User: The target is a MerR family transcriptional regulator from Sporosarcina, and the binder is an antibody Fv.

Target: MGKDKLRIGELADIAGVSKRTIDYYTNLNLLKPSRSDTGYRLFELSDVEQLDKISHLKGKGFSLEEINEKLAFPDTSEQVLEKALLVKSNLQELLVLLKRAERENSSIKESITHDTLPVIQALLQLLV

Starting design: VH: QVQLVQSGAEVKKPGASVKVSCKASGYDEDSPYIHWVRQAPGQGLEWMGRIYSDYLYTKYAPRLQDRVTMTRDTSTSTVYMELSSLRSEDTAVYYCARLQSSDYDDGPGPDYWGQGTTVTVSS VL: DVVMTQSPLSLPVTLGQPASISCKSSQSLVDPFEEPHVNWFQQRPGQSPRRLIYKTSNRDSGVPDRFSGSGSGTDFTLKISRVEAEDVGVYYCMQHRHLVHTFGQGTRLEIK

Predicted structure:
């Protein structure tokens, strides 16, 4: 597993925004970093996506106050769409890995199918 | 000087996959950002995605997200772009590029582009 | 996604005359602390692209001062004060404010 915490400079680099913008949004509680043992702020990879969402809402003309309200209380359909996109991304990555495992005659495919297939079947039953 | 050297031209059939490599060489050969941009014959530039290697963070153009995978081999300073389920419209020159997206202190460094890799998809 | 729309798509120019290329985004790219993240690239015939302008108006090192960029939230412009023969090629704007980056369609600059 790679790094799961980011310092402000790393977040700025990945998200393509300035450190000033990150500070600004942190002061508005649009970002909620944790603290390291030595007191500096630690951000997560999910904050990259949060910054992108804020940027899109600003691009559509919402004020930061309106954005803060929308992000604090997203409606159910927005939450479903966000989760669906994450599921799609993870399933796509899994498909690539399973194709590689099949070429290498790995047994990992059967273990993953055993643990994962019931969840996929339940989702399909809800959506069909 | 930093150079991005790409693998050679490829001819593929529809439905196959292609994996293009991009190796950084020269001074400052490790870049946290590598972008992939393609250009079909007579057409404009299309951004395909980027990889931020230290965190294995990738972002892909939504149109290609289902078919593109970007990876890195840190031991060789090489980034790979794999495009699956190839179609004739995937015929293009594929570029890797080192484009810094944020300003640390001194502005973005110079951009670096690979020489391009021609991928031809024909039946 | 943010759409970047360039005009004109073809720009014939007399040598030594100015040229102006427009790029319009489908969403505001305003940032409270920085100029909008819009880059301009040049692609000469048979070559890889090269960045000319970053963050709306900032020239990259080694780019002649006859190139300038300007713009605001949705409207961006690349200007060449005096077109030279070496300027023939295709010019692209690109936004990188959002994680999904997008290019304009390109403007082909020709000497007439």
């Amino acid at each position: 597993m790679g790094k799961d915490k980011l310092r402000i400079g790393e977040l700025a680099d990945i998200a393509g925004v300035s450190k000033r913008t990150i500070d600004y949004y942190t002061n508005l509680n649009l970002l909620k970093p944790s603290r390291s043992d030595t007191g500096y702020r630690l951000f997560e990879l999910s904050d990259v996506e949060q910054l992108d969402k804020i940027s899109h809402l600003k691009g559509k003309g919402f004020s930061l106050e309106e954005i803060n309200e929308k992000l604090a209380f997203p409606d159910t359909s927005e939450q479903v769409l966000e989760k669906a996109l994450l599921v799609k991304s993870n399933l796509q990555e899994l498909l690539v890995l399973l194709k590689r495992a099949e070429r290498e005659n790995s047994s990992i495919k059967e273990s993953i199918t055993h643990d994962t297939l019931p969840v996929i079947q339940a989702l399909l039953q809800l959506l069909v | 000087q930093v150079q991005l050297v790409q693998s050679g031209a490829e001819v593929k059939k529809p439905g196959a996959s292609v994996k293009v490599s991009c190796k950084a060489s020269g001074y400052d050969e490790d870049s946290p950002y590598i972008h992939w941009v393609r250009q079909a014959p007579g057409q404009g530039l299309e951004w395909m995605g980027r990889i931020y290697s230290d965190y294995l963070y990738t972002k892909y153009a939504p149109r290609l997200q289902d078919r593109v995978t970007m990876t890195r081999d840190t031991s060789t300073s090489t980034v790979y772009m794999e495009l699956s389920s190839l179609r004739s419209e995937d015929t293009a020159v594929y570029y890797c590029a080192r484009l810094q997206s944020s300003d640390y202190d001194d502005g973005p460094g110079p951009d670096y582009w690979g020489q391009g890799t021609t991928v031809t998809v024909s039946s | 996604d943010v759409v970047m729309t360039q005009s004109p798509l073809s720009l014939p120019v007399t040598l030594g005359q100015p040229a102006s290329i427009s790029c319009k985004s489908s969403q505001s790219l305003v940032d409270p602390f920085e100029e909008p993240h819009v880059n301009w690239f040049q692609q000469r015939p048979g070559q890889s692209p090269r960045r000319l302008i970053y963050k709306t108006s900032n020239r990259d090192s080694g780019v002649p001062d006859r190139f300038s960029g300007s713009g605001s939230g949705t409207d961006f412009t690349l200007k060449i004060s005096r077109v030279e023969a070496e300027d023939v090629g295709v010019y692209y704007c690109m936004q990188h404010r959002h994680l999904v980056h997008t290019f304009g369609q390109g403007t082909r600059l020709e000497i007439k």

How does the starting design sit on the target?

Expert: The structures and binding effects here are all computed estimates, which experiments would have to confirm. Numbering runs sequentially along each chain; binder residues carry VH or VL, and unprefixed residues are the target's.

VH Y33, VH R50 and VH Y52 gather around the helical residues D13 and I14, while VH Y57 and VH K59 meet E49. VL L99 lies against A15, V48 and D52, VL H98 against S55 and H56, and VL F33 against R20, T21 and Y24.

User: Evaluate the effect on affinity of K to R at VH position 59.

Expert: Predicted affinity falls sharply. In CDR-H2, VH K59 forms a salt bridge with E49, whereas the arginine variant cannot be placed reliably on the target. Since the charge is unchanged, the bulkier tip of arginine may be the difficulty.

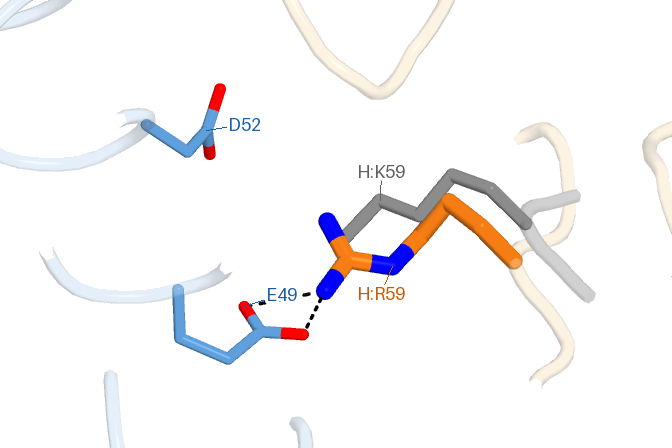
K to R at VH position 59 near E49 and D52, with the old side chain gray, the new one orange and target residues blue. Only one of the repeated predictions is pictured each time, with dashes for its possible hydrogen bonds; a bond that most other predictions lack is treated as absent in the text.

User: Suppose F to Y at VL position 33 and L to H at VL position 99 were present. Would this be a poorer binder?

Expert: Yes, a far poorer one is predicted, with no dependable binding arrangement. The swaps add a hydroxyl to the CDR-L1 ring resting on R20, T21 and Y24, and put a polar ring where the CDR-L3 leucine meets A15 and V48. Either patch may prefer a nonpolar partner, but the effects cannot be separated.

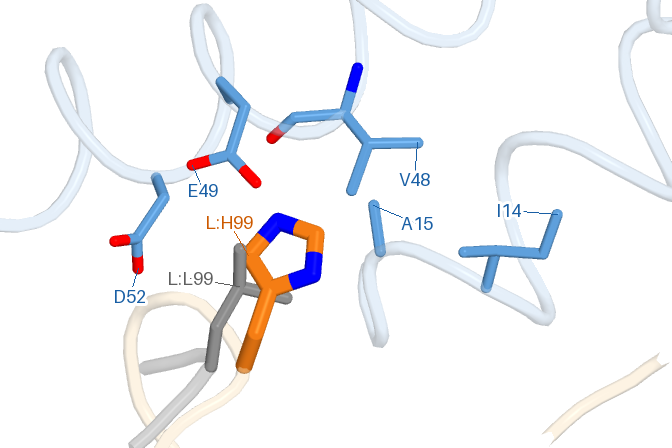
L to H at VL position 99, overlaid on the earlier pose, with I14, A15, V48, E49 and D52.

User: Does S to V at VH position 102, with Y to R at VH position 104, weaken binding?

Expert: No, it strengthens predicted binding, and both CDR-H3 swaps enter the running best. VH S102 hydrogen bonds to D13, while the valine rests against G16 in a target loop. VH Y104 only grazes D13, and the arginine finds no lasting partner. Nonpolar packing or added positive charge near acidic D13 could help, though neither swap is tested alone.

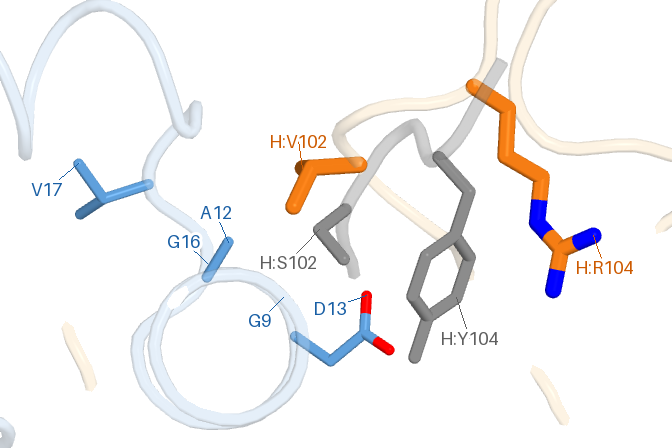
S to V at VH position 102 and Y to R at VH position 104, with A12, D13 and G16.

User: Would a variant with F to N at VL position 33 and R to E at VL position 97 improve on the running best?

Expert: No, it is a large predicted setback, and its placement is uncertain. Asparagine removes the ring that covers R20, T21 and Y24. Glutamate reverses the charge of VL R97, which lightly brushes Y25, S55 and K58. Either could be responsible.

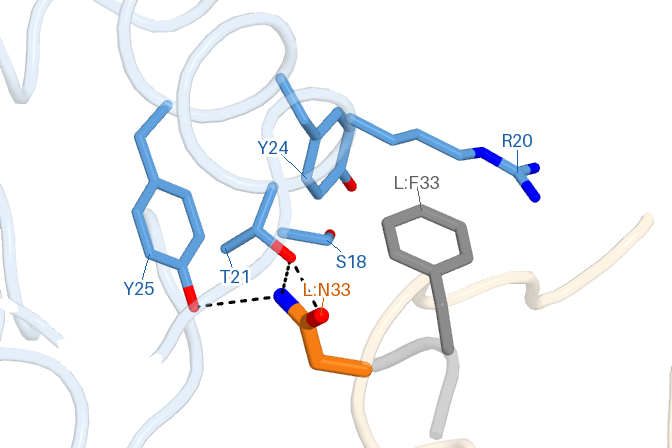
F to N at VL position 33, with S18, R20, T21, Y24 and Y25.

User: What does K to Y at VH position 59 do to affinity?

Expert: Computed affinity decreases. The salt bridge to E49 gives way to a glancing contact, and packing is also lost between VH Y55 and E10 and between VH Y57 and V48. Taken with the arginine result, this suggests that both lysine's charge and its slim shape matter.

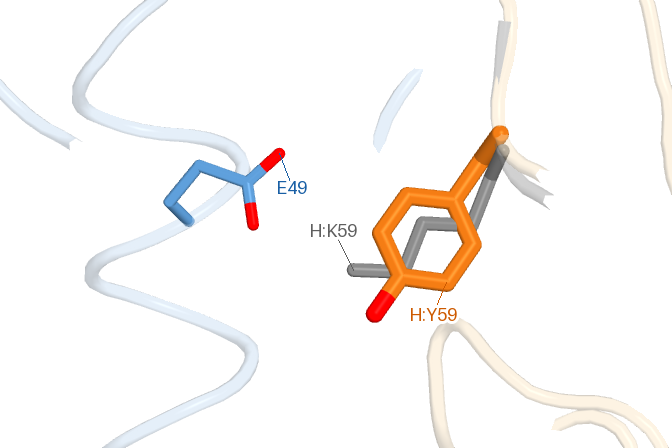
K to Y at VH position 59 beside E49, with the old binder overlaid on the new pose.

User: Suppose we had Y to W at VH position 57 and S to G at VL position 28. Would binding be poorer?

Expert: Yes, much poorer in the prediction. Tryptophan keeps the tyrosine's packing on I14, L45 and V48 but loses its hydrogen bond to E49. Glycine keeps the backbone hydrogen bond to G59 but no longer packs there, and VL L99 loses its contact with A15. The missing tyrosine hydroxyl or a more flexible CDR-L1 might account for the drop.

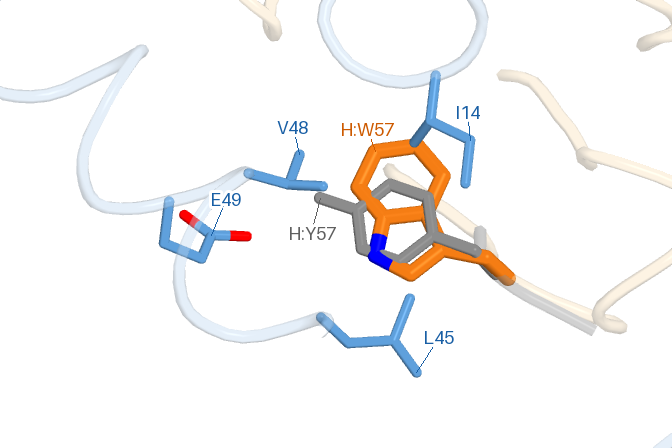
Y to W at VH position 57, with I14, L45, V48 and E49.

User: Does F to W at VL position 33 weaken binding?

Expert: Yes, it is predicted to. Tryptophan lies against R20, T21 and Y24 as phenylalanine does, but neighboring VL P32 loses its packing on Y24. The larger ring may crowd the loop against this helix, so being aromatic seems insufficient.

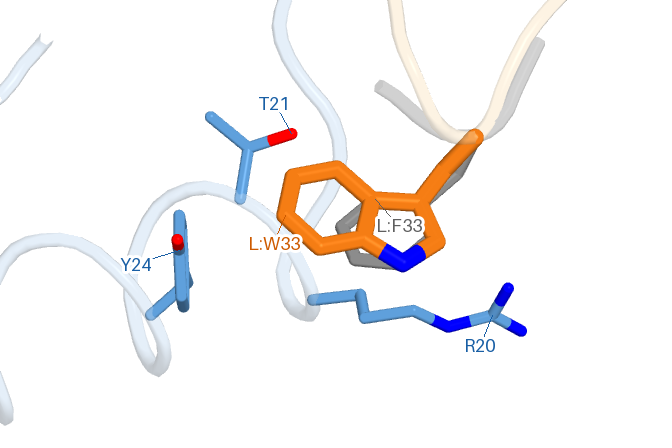
F to W at VL position 33 near R20, T21 and Y24, with the old binder overlaid on the new pose.

User: Would R to Q at VL position 97 improve our hit?

Expert: Yes, it is a predicted improvement and joins the running best. Where arginine skims Y25, S55 and K58, the glutamine residue hydrogen bonds to S55 through its backbone. VH Y33 also regains a hydrogen bond to the D13 backbone, while VL Q27 stops packing on G59. A shorter, neutral side chain may let CDR-L3 settle near positively charged K58.

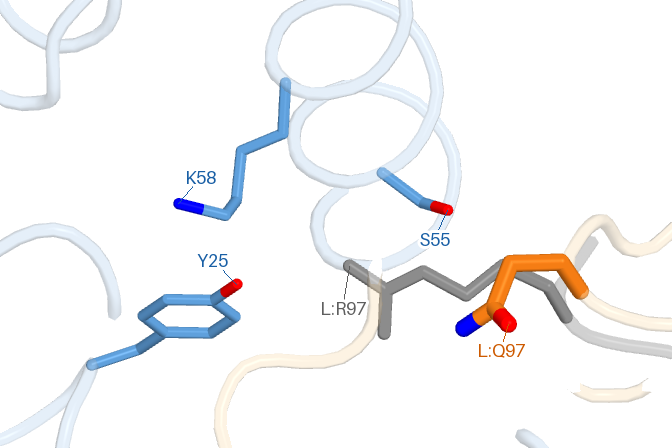
R to Q at VL position 97, with Y25, S55 and K58.

User: Evaluate the effect of D to P at VH position 106.

Expert: Modelled affinity drops steeply. Neither residue makes a stable contact with the target, yet the antibody binds in a different pose. Local contacts do not explain this; proline's restricted backbone may reshape CDR-H3.

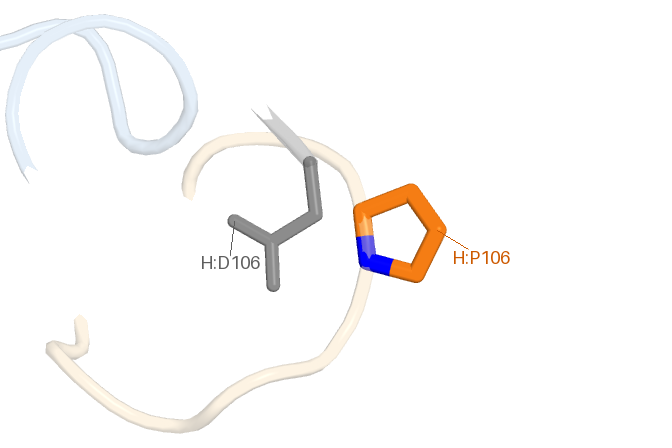
D to P at VH position 106, with the old binder overlaid on the new pose and no target residue close enough to draw.

User: Suppose F to N at VL position 33 were the only swap. Would the running best become a poorer binder?

Expert: Yes, a much poorer one is expected, and no convincing complex emerges. Small, polar asparagine probably cannot replace the ring's broad contact with R20, T21 and Y24. This swap could therefore explain the earlier loss when it accompanies glutamate at VL position 97, whose own effect remains unknown.

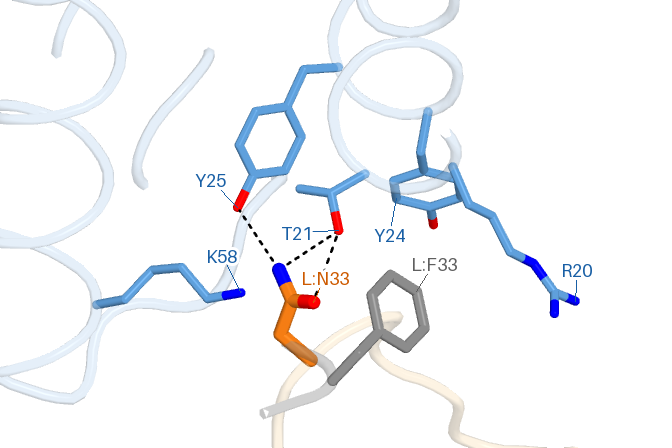
F to N at VL position 33, with R20, T21, Y24, Y25 and K58.

User: Does F to M at VL position 33, with H to F at VL position 98, weaken binding?

Expert: Yes, greatly, according to the prediction, which leaves the pose unresolved. Methionine offers a flexible chain where a flat ring meets R20, T21 and Y24. VL H98 packs against S55 and H56 and hydrogen bonds to S55, a bond the phenylalanine side chain cannot make. Both changes may contribute.

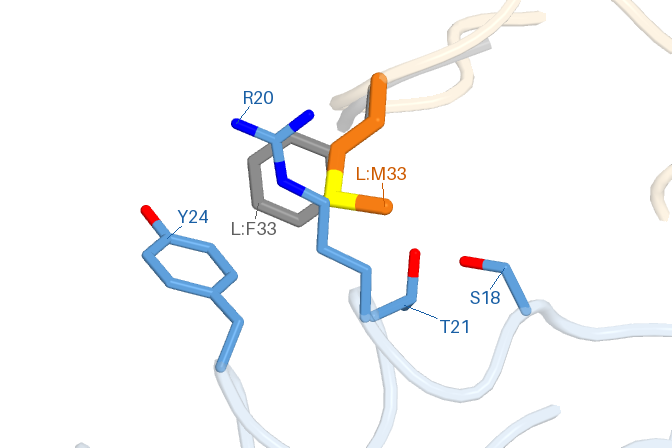
F to M at VL position 33, overlaid on the earlier pose, with S18, R20, T21 and Y24.

User: Would trading the running best for the variant with Y to N at VH position 33 be an improvement?

Expert: Yes, predicted binding improves, and the swap is carried forward. In CDR-H1, the tyrosine packs against D13 and I14 and hydrogen bonds to their backbones, while asparagine hardly reaches D13. The contacts do not explain the gain, though they suggest that a well-connected residue can be dispensable.

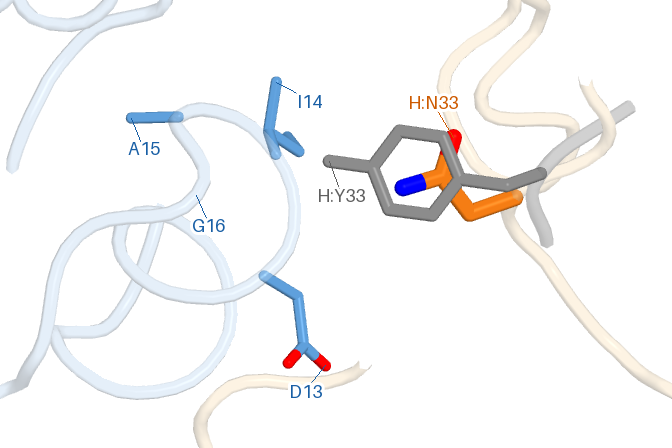
Y to N at VH position 33, with D13, I14, A15 and G16.

User: How does S to Y at VL position 28 affect affinity?

Expert: There is no discernible effect on predicted affinity, so serine stays. Both residues pack against G59 and form a backbone-to-backbone hydrogen bond with it, which needs no particular side chain. VL P32 gains packing on Y25 and K58 while VL L99 loses it on A15, and these changes may offset each other.

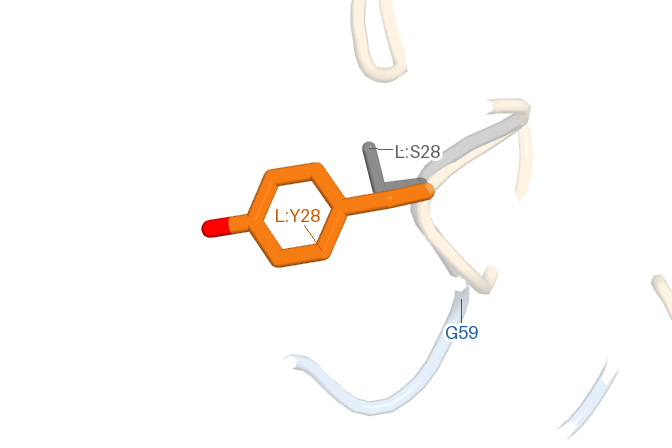
S to Y at VL position 28 beside G59, with the old binder overlaid on the new pose.

User: Suppose D to K at VH position 103 were present. Would the binder be poorer?

Expert: No, it is predicted to be about as good, and the running best is unchanged. Aspartate has only a marginal contact with K19, and lysine has no persistent one. That a charge reversal matters so little suggests the pairing with K19 contributes little.

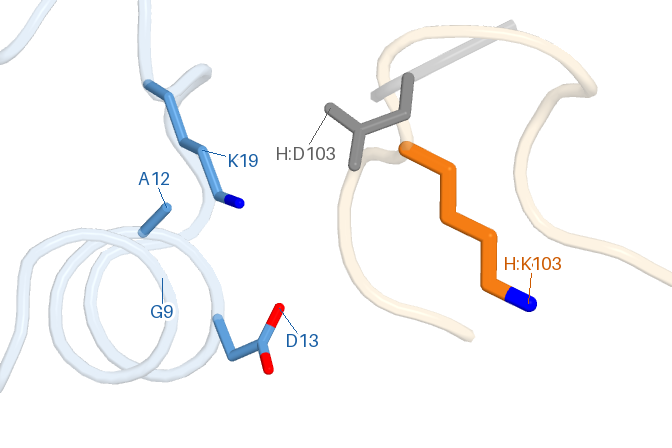
D to K at VH position 103, with G9, A12, D13 and K19.

User: Does Y to R at VH position 57 weaken binding?

Expert: Yes, modelled binding is far weaker, with no trustworthy placement. Tyrosine covers I14, L45 and V48 while hydrogen bonding to E49. Arginine could in principle pair with E49, but it probably suits that hydrophobic patch poorly.

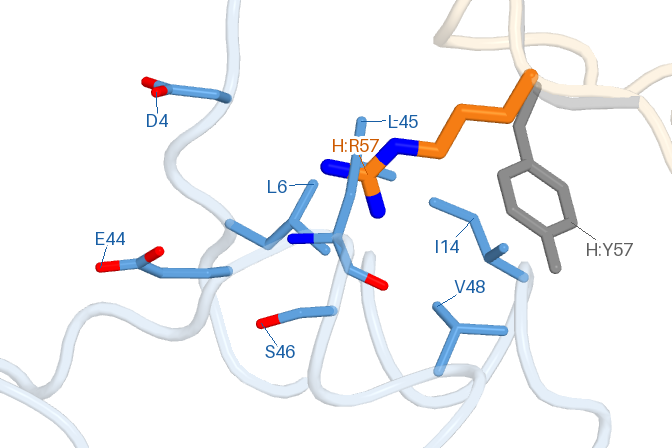
Y to R at VH position 57, overlaid on the earlier pose, with L6, I14, L45 and V48.

User: Would V to L at VH position 102, with S to N at VL position 28, improve our hit?

Expert: No, it is computed to be a lateral change, and neither swap is kept. In the running best, VH V102 now rests on D13, whereas leucine rests on G16. Asparagine retains the packing on G59 but loses the backbone hydrogen bond. Both sites may be tolerant, or the effects may cancel.

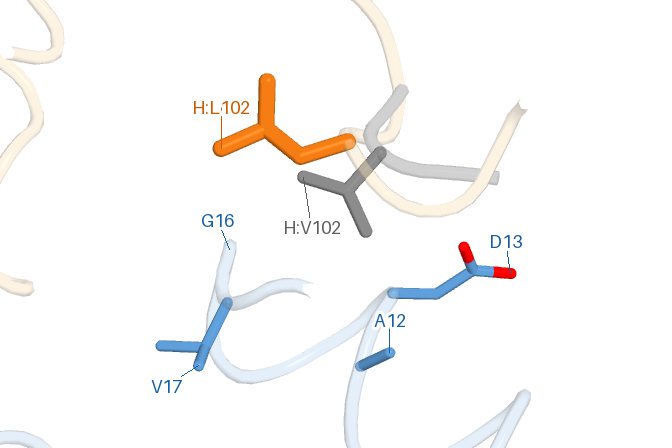
V to L at VH position 102, with A12, D13, G16 and V17.

User: Which design is best overall?

Expert: It carries Y to N at VH position 33, S to V at VH position 102, Y to R at VH position 104 and R to Q at VL position 97. Its predicted binding is far better than the starting design's, and its interface is modelled with confidence.

Final design: VH: QVQLVQSGAEVKKPGASVKVSCKASGYDEDSPNIHWVRQAPGQGLEWMGRIYSDYLYTKYAPRLQDRVTMTRDTSTSTVYMELSSLRSEDTAVYYCARLQSVDRDDGPGPDYWGQGTTVTVSS VL: DVVMTQSPLSLPVTLGQPASISCKSSQSLVDPFEEPHVNWFQQRPGQSPRRLIYKTSNRDSGVPDRFSGSGSGTDFTLKISRVEAEDVGVYYCMQHQHLVHTFGQGTRLEIK

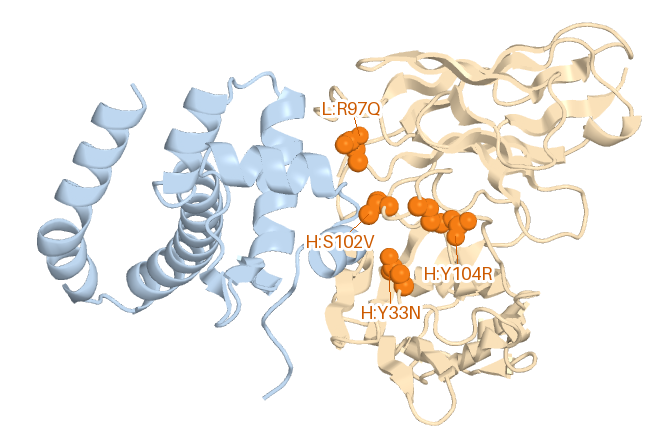
The whole final complex, with the target pale blue, the binder pale orange and side chains that differ from the start as orange spheres.

User: What does this target want from a binder?

Expert: The predictions favor well-sized packing residues supported by polar contacts. In CDR-H2, that means tyrosine at VH position 57, spanning I14, L45, V48 and E49, and lysine at VH position 59 for the salt bridge to E49. VH R50, VH Y52 and VH Y55 also engage the target around E10 to I14, though no variant tests them.

In VL, they favor phenylalanine at position 33 against R20, T21 and Y24, and neutral glutamine at position 97 near S55 and K58. VL H98 and VL L99 look worth keeping, on evidence from paired swaps only. Asparagine is preferred to tyrosine at VH position 33, and VH V102 with VH R104 is favored as a pair. VL position 28 and VH position 103 allow some latitude.

The predictions argue against a larger ring or a small polar residue at VL position 33, arginine at VH position 57, arginine or tyrosine at VH position 59, and proline at VH position 106, even though that position makes no lasting contact with the target.